The target is a TetR-type transcriptional regulator from Lactococcus: MGLGTRENIINSFFRLALQEPNKQHFTLSEIAREANVSRQAIYKKHYKNTEEILEDIRNKMNLEIFKRLDSAVMKEEESPFTFFAKEILPIVYKYRIWFRVLTTTSMDSYYGRIVETRLSTYFLPFLDENDSRKKMHVSEDFKVRIISKNIISIVTAWLNQDFPEPPEAFSKTFLELLTASSNDLLKDEHRL

The starting design is a 63-residue minibinder: MAESFSSLSREERKAVGSLVFLLDMDDVDVVRDLLKNKNYRELYEYLYGIFQRYLRDDGDDDD

Predicted complex (target, then binder):
Amino acid sequence: MGLGTRENIINSFFRLALQEPNKQHFTLSEIAREANVSRQAIYKKHYKNTEEILEDIRNKMNLEIFKRLDSAVMKEEESPFTFFAKEILPIVYKYRIWFRVLTTTSMDSYYGRIVETRLSTYFLPFLDENDSRKKMHVSEDFKVRIISKNIISIVTAWLNQDFPEPPEAFSKTFLELLTASSNDLLKDEHRL
Amino acid sequence: MAESFSSLSREERKAVGSLVFLLDMDDVDVVRDLLKNKNYRELYEYLYGIFQRYLRDDGDDDD
């Protein structure tokens, strides 16, 4: 995206949030100062308050994910995790600075629940209801919640590095981490 | 009683998986309750309602 006024406002907000990760609220005046624009210009042409900035970015990323998934075709034998790595990780990476703000600061404490809910709903249809070979004594809801939390943890760890690998390079590691046990990580095992 | 997710058609199941990314903060608790109670037809209808609002509000068309 180019460096239009709206993008400058968003980037300035993110810089402030990353500098003060425990601060829950920023004023339009603070953002305006950081962006070197007038508060009135922000208010009249772009955002009435800082919550609208968060809503704008959430909507932009989520719409892009929706459009990608609506147009994409998953092969019958393709793992949903492979498909996710191929189609969704690139979008999350595109918005990685925004994702870091939302997952590592106090700006949006509800964000984790919304992401978990989306992923749980996404993975629910892939549960094998009839395969007794893999019986776990937990509910379907519990299973998709765990899958979702694992994905969130891996993506968060990836994107909070100073120089996260591009998604094409990270995809293999992402898939390996989804199958690795905690013991595998402790032993520095690379495959099961 | 809760429904099986397979009670939705293949197209409906695909739609649920993509439409869920249109959720906002106001929708999260509703969707979580629908999932917990396995109300999958109602989940599809709720998500489709979000999509219809999005199409009406997007304004990316022929005015």

The site is largely helical. The target offers a hydrophobic patch around Ile65, Phe66 and Leu69, and a stretch from Tyr110 to Pro125 where nonpolar side chains mix with threonines and arginines. All structures and outcomes here are computed, and none has been checked by experiment. Each step is compared with the reference, the best design so far.

What happens with Leu22Ser, in the binder's first helix?

Result: The modelled interface deteriorates. Leu22 rests against target Phe66, and a small polar serine is probably a poor partner for that ring. The variant cannot be placed reliably, so its contacts are unknown.

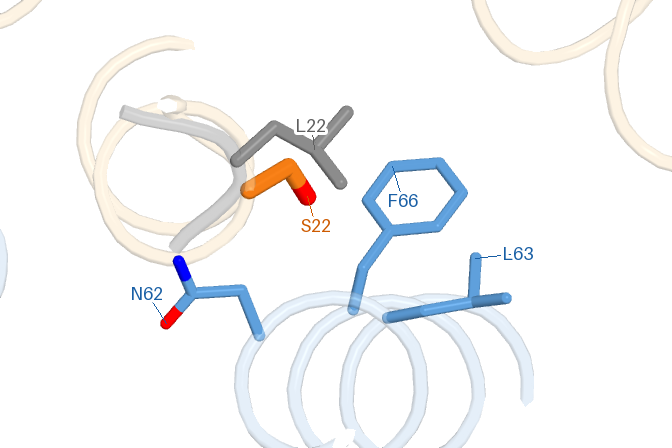
Leu22Ser near target Asn62, Leu63 and Phe66, with the old side chain gray, the new one orange and target residues blue. Here and below, any dashes link polar atoms that lie close in one sampled model; the text goes by what most predictions agree on, which may be fewer bonds.

How does Val20Ala, in the same helix, compare?

Result: The modelled interface improves greatly, and this becomes the reference. Alanine keeps valine's contacts with target Arg118 and Thr121. Binder Leu23 now packs against target Thr117 and Arg118, and binder Phe5 gains a backbone hydrogen bond to target Glu129, although binder Leu35 loosens from Thr121. The smaller side chain may let the helix settle closer.

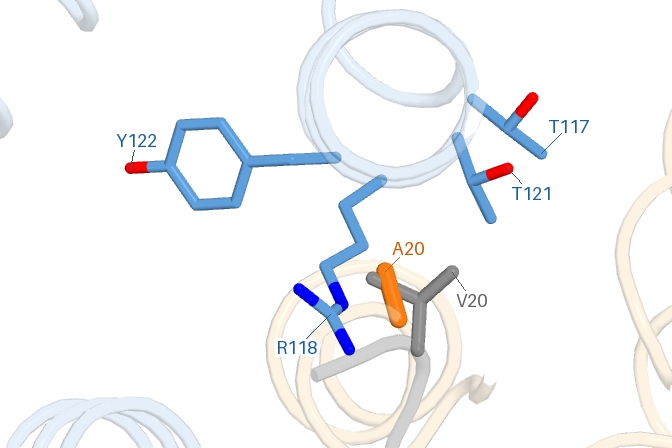
Val20Ala with target Thr117, Arg118, Thr121 and Tyr122.

What does Leu35Ile do in the binder's second helix?

Result: It improves the modelled interface and is carried forward. Leucine only grazes target Thr121, Leu124 and Asp141, whereas isoleucine packs against them, and binder Val28 gains contact with target Thr117. The two side chains are isomers, so branching nearer the backbone seems to fit this surface better.

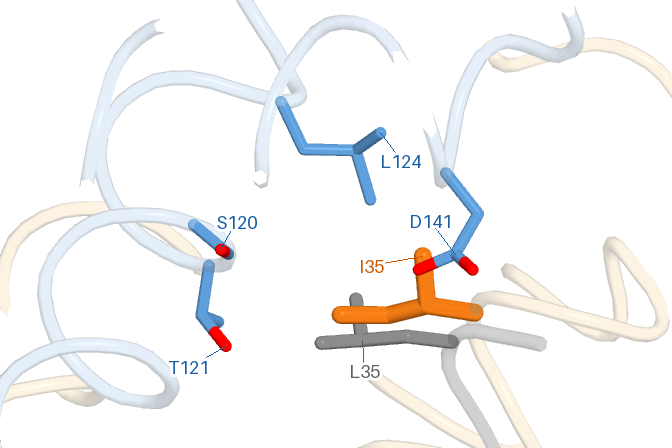
Leu35Ile with target Ser120, Thr121, Leu124 and Asp141.

What if Ser18Ala in the first helix accompanies Arg32Met in the second?

Result: The modelled interface deteriorates sharply, and the reference stands. Alanine keeps serine's contacts with target Phe66 and Leu69. Methionine removes a positive charge near target Arg145 and reaches target Thr117, which binder Val28 stops touching. These contacts hardly explain so large a loss, and neither substitution can be blamed alone.

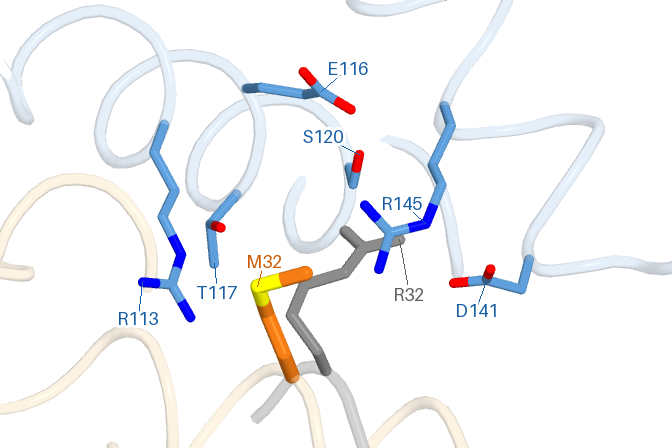
Arg32Met with target residues including Arg113, Thr117 and Arg145.

How do Phe21Glu and Met25Gly, in the first and second helices, fare together?

Result: With this pair the modelled interface deteriorates. Glutamate forms a salt bridge and a backbone hydrogen bond with target Arg118, but lacks the ring's contacts with target Leu69 and Tyr122. Glycine trades methionine's packing against target Tyr110 and Ile114 for a backbone hydrogen bond to Tyr110. The new polar bonds apparently do not repay the lost hydrophobic contact, though each substitution's share is unknown.

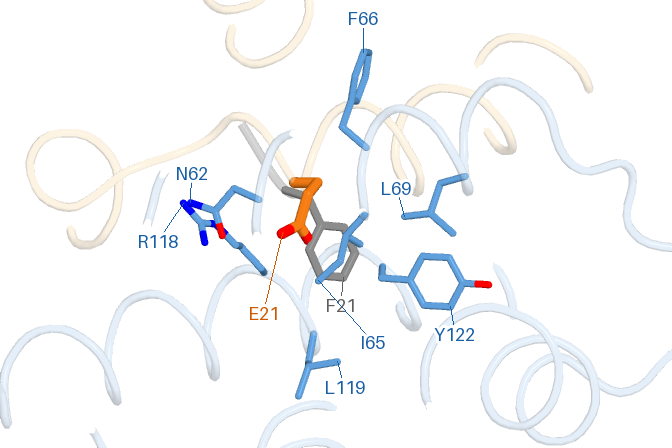
Phe21Glu with target residues including Ile65, Phe66, Leu69, Arg118 and Tyr122.

And Val28Gly, in the second helix?

Result: A large deterioration of the modelled interface follows. Valine sits against target Ile114 and Thr117, while glycine holds no lasting contact. The binder shifts: its Arg10 and Arg13 reach target Met74 and Pro125 respectively, but its Phe5 and Leu23 lose packing. Valine probably anchors this helix, which flexible glycine may also destabilize.

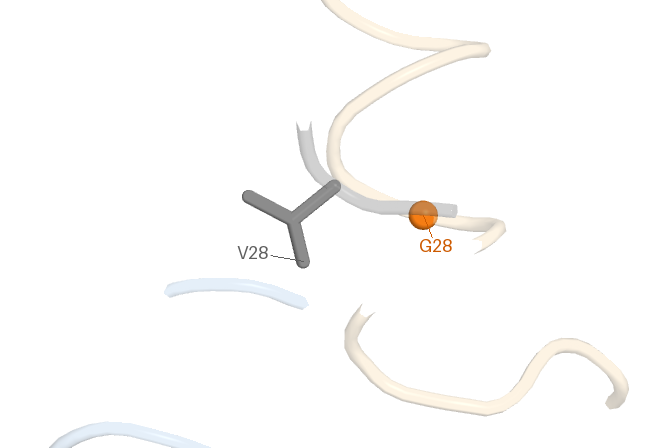
Val28Gly, with the old binder laid onto the new pose.

What comes of Ser18Val, in the first helix?

Result: The modelled interface deteriorates severely. Serine lies against target Phe66 and Leu69, and the valine variant finds no dependable placement. A branched side chain may be too bulky here, even beside hydrophobic partners.

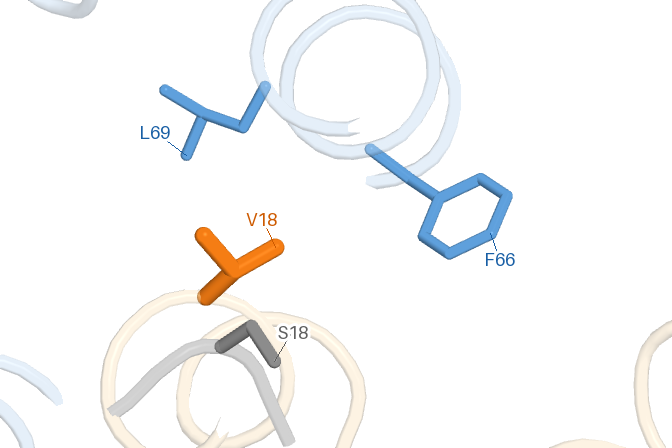
Ser18Val with target Phe66 and Leu69.

What about Arg10Tyr, earlier in that helix?

Result: The modelled interface is essentially unchanged, so arginine stays. It only brushes target Glu76, and tyrosine finds no steady partner, which suggests little is at stake here.

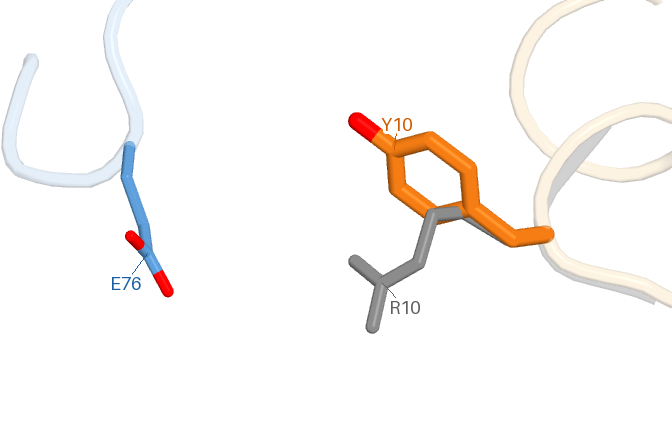
Arg10Tyr with target Glu76.

How does the design respond to Met25Leu, in the second helix?

Result: The modelled interface holds level, and the reference keeps methionine. Both side chains lie against target Tyr110 and Ile114, so a similarly sized hydrophobic residue appears to do the same job.

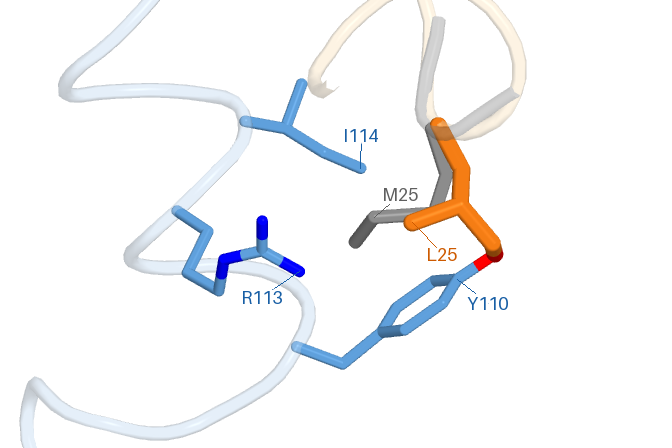
Met25Leu with target Tyr110, Arg113 and Ile114.

What follows from Lys38Arg in a binder loop, together with Tyr46Lys in the third helix?

Result: Little changes in the modelled interface, and neither is kept. Arginine makes a salt bridge with target Glu140, which lysine already touches, while binder Leu23 loses contact with target Thr117. Position 46 has no steady target contact in either form. The salt bridge may add little because water competes for the charges.

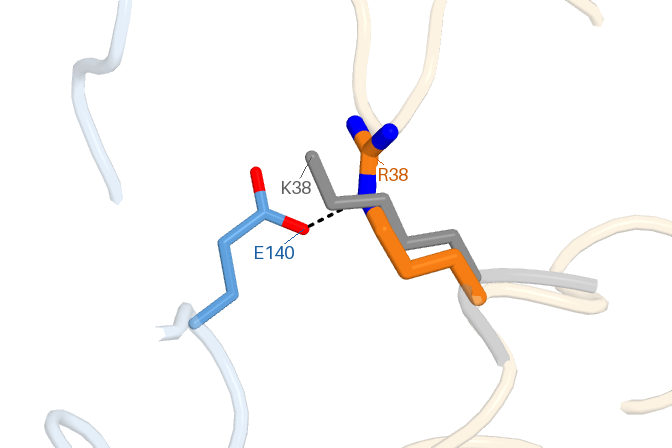
Lys38Arg with target Glu140.

What is the effect of Ser6Ala, in the binder's opening loop?

Result: The modelled interface stays about the same, and serine remains. Its backbone hydrogen bond to target Glu129 disappears with alanine, so that bond seems to contribute little.

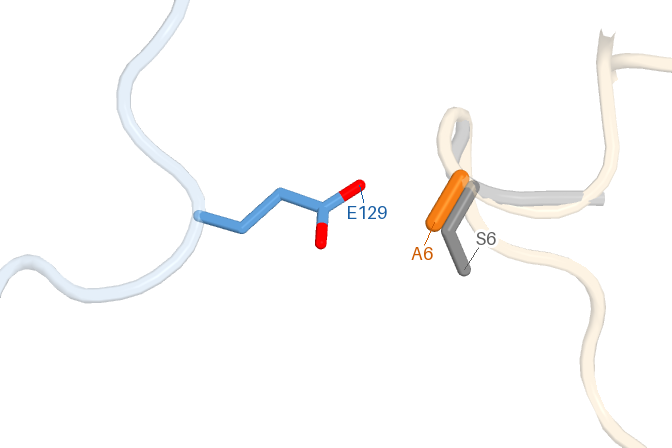
Ser6Ala with target Glu129.

Where do Arg13Lys and Leu22Tyr, both in the first helix, lead?

Result: The modelled interface deteriorates, and both are dropped. Lysine, like arginine, only skims target Pro125. Tyrosine still meets target Phe66, but binder Ser18 and Leu19 lose that ring, and binder Ala20 loses target Arg118. The larger tyrosine may push its neighbours away, although this step does not isolate it.

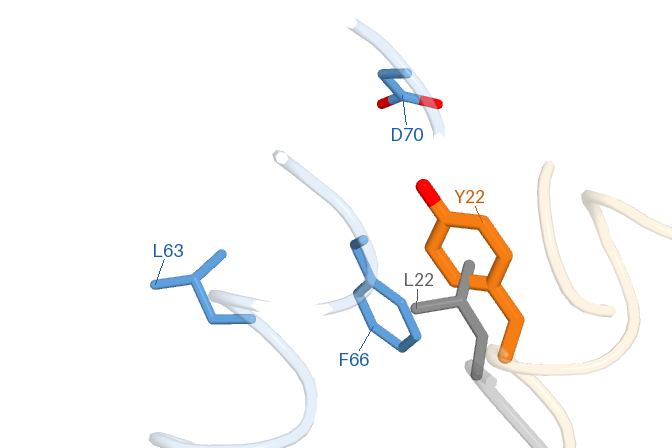
Leu22Tyr with target Leu63, Phe66 and Asp70.

How does Arg10Gln, in the first helix, turn out?

Result: It makes no appreciable difference to the modelled interface and is not kept. The glancing contact with target Glu76 goes, as it does with tyrosine, again suggesting a peripheral position.

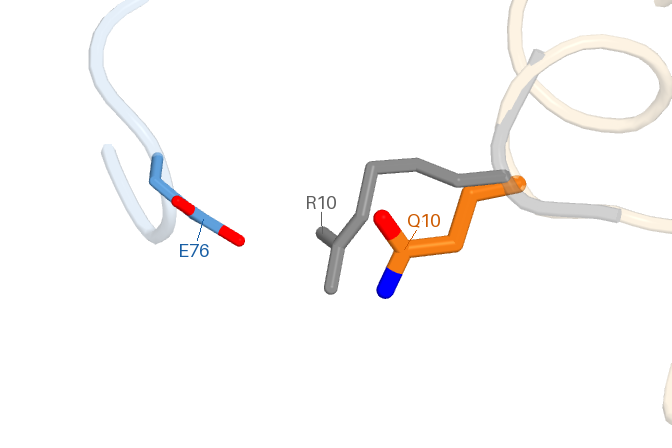
Arg10Gln with target Glu76.

What happens when Phe5Met in the opening loop joins Tyr54Val in the third helix?

Result: The modelled interface improves, and both enter the reference. Methionine keeps the packing against target Leu124 and Pro125 but loses the backbone hydrogen bond to target Glu129. Valine gives up tyrosine's contact with target Leu63, and binder Ala20 loses target Arg118. The contacts do not explain the gain, and the credit belongs to the pair.

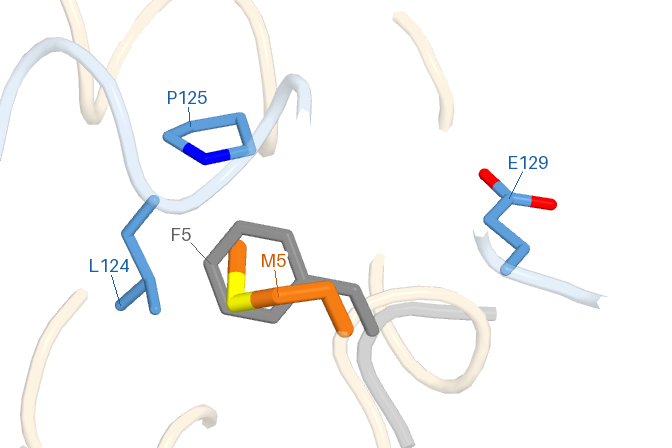
Phe5Met with target Leu124, Pro125 and Glu129.

And Leu23Ile, in the loop between the first two helices?

Result: The modelled interface is much as before, so leucine stays. Both residues pack against target Thr117 and Arg118 and make a backbone hydrogen bond to Arg118. Isoleucine also reaches target Thr121, and binder Ser6 gains a backbone hydrogen bond to target Glu129, without evident benefit.

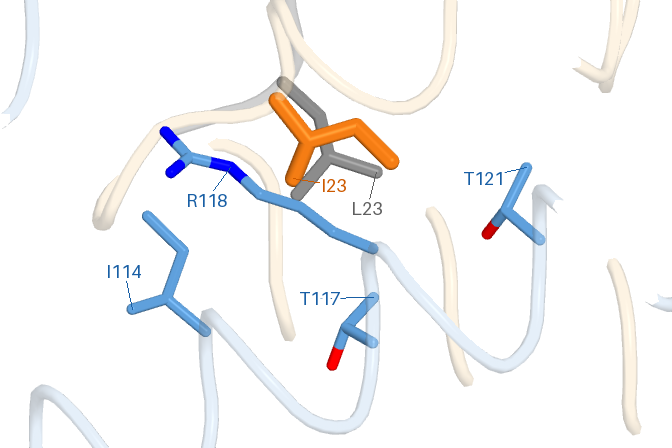
Leu23Ile with target Ile114, Thr117, Arg118 and Thr121.

The best design overall carries Phe5Met, Val20Ala, Leu35Ile and Tyr54Val. Its interface is predicted with confidence and improves greatly on the start.

Its sequence is: MAESMSSLSREERKAVGSLAFLLDMDDVDVVRDLIKNKNYRELYEYLYGIFQRVLRDDGDDDD

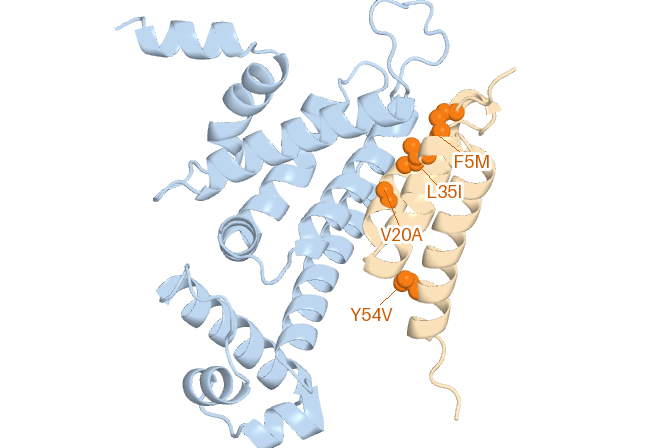
The final complex, with the target pale blue, the binder pale orange and side chains that differ from the start as orange spheres.

What, then, does this target want from a binder? The predictions favor closely fitted, mostly hydrophobic packing. Around target Phe66 and Leu69, that means a small serine at binder position 18, leucines at 19 and 22, and phenylalanine at 21, though 19 is never varied and 21 changes only in a pair. Along target Tyr110 to Leu124, it means alanine at binder position 20, leucine or isoleucine at 23, methionine or leucine at 25, valine at 28 and isoleucine at 35. Binder Met5 and Val54 are favored together, while positions 6, 10, 38 and 46 tolerate the substitutions tried.

The predictions argue against valine at binder positions 18 and 20, serine and possibly tyrosine at 22, glycine at 28, and combining Ala18 with Met32. They also discourage trading the packing at 21 and 25 for polar bonds. On this surface, the size and shape of a side chain appear to matter more than an added hydrogen bond or salt bridge.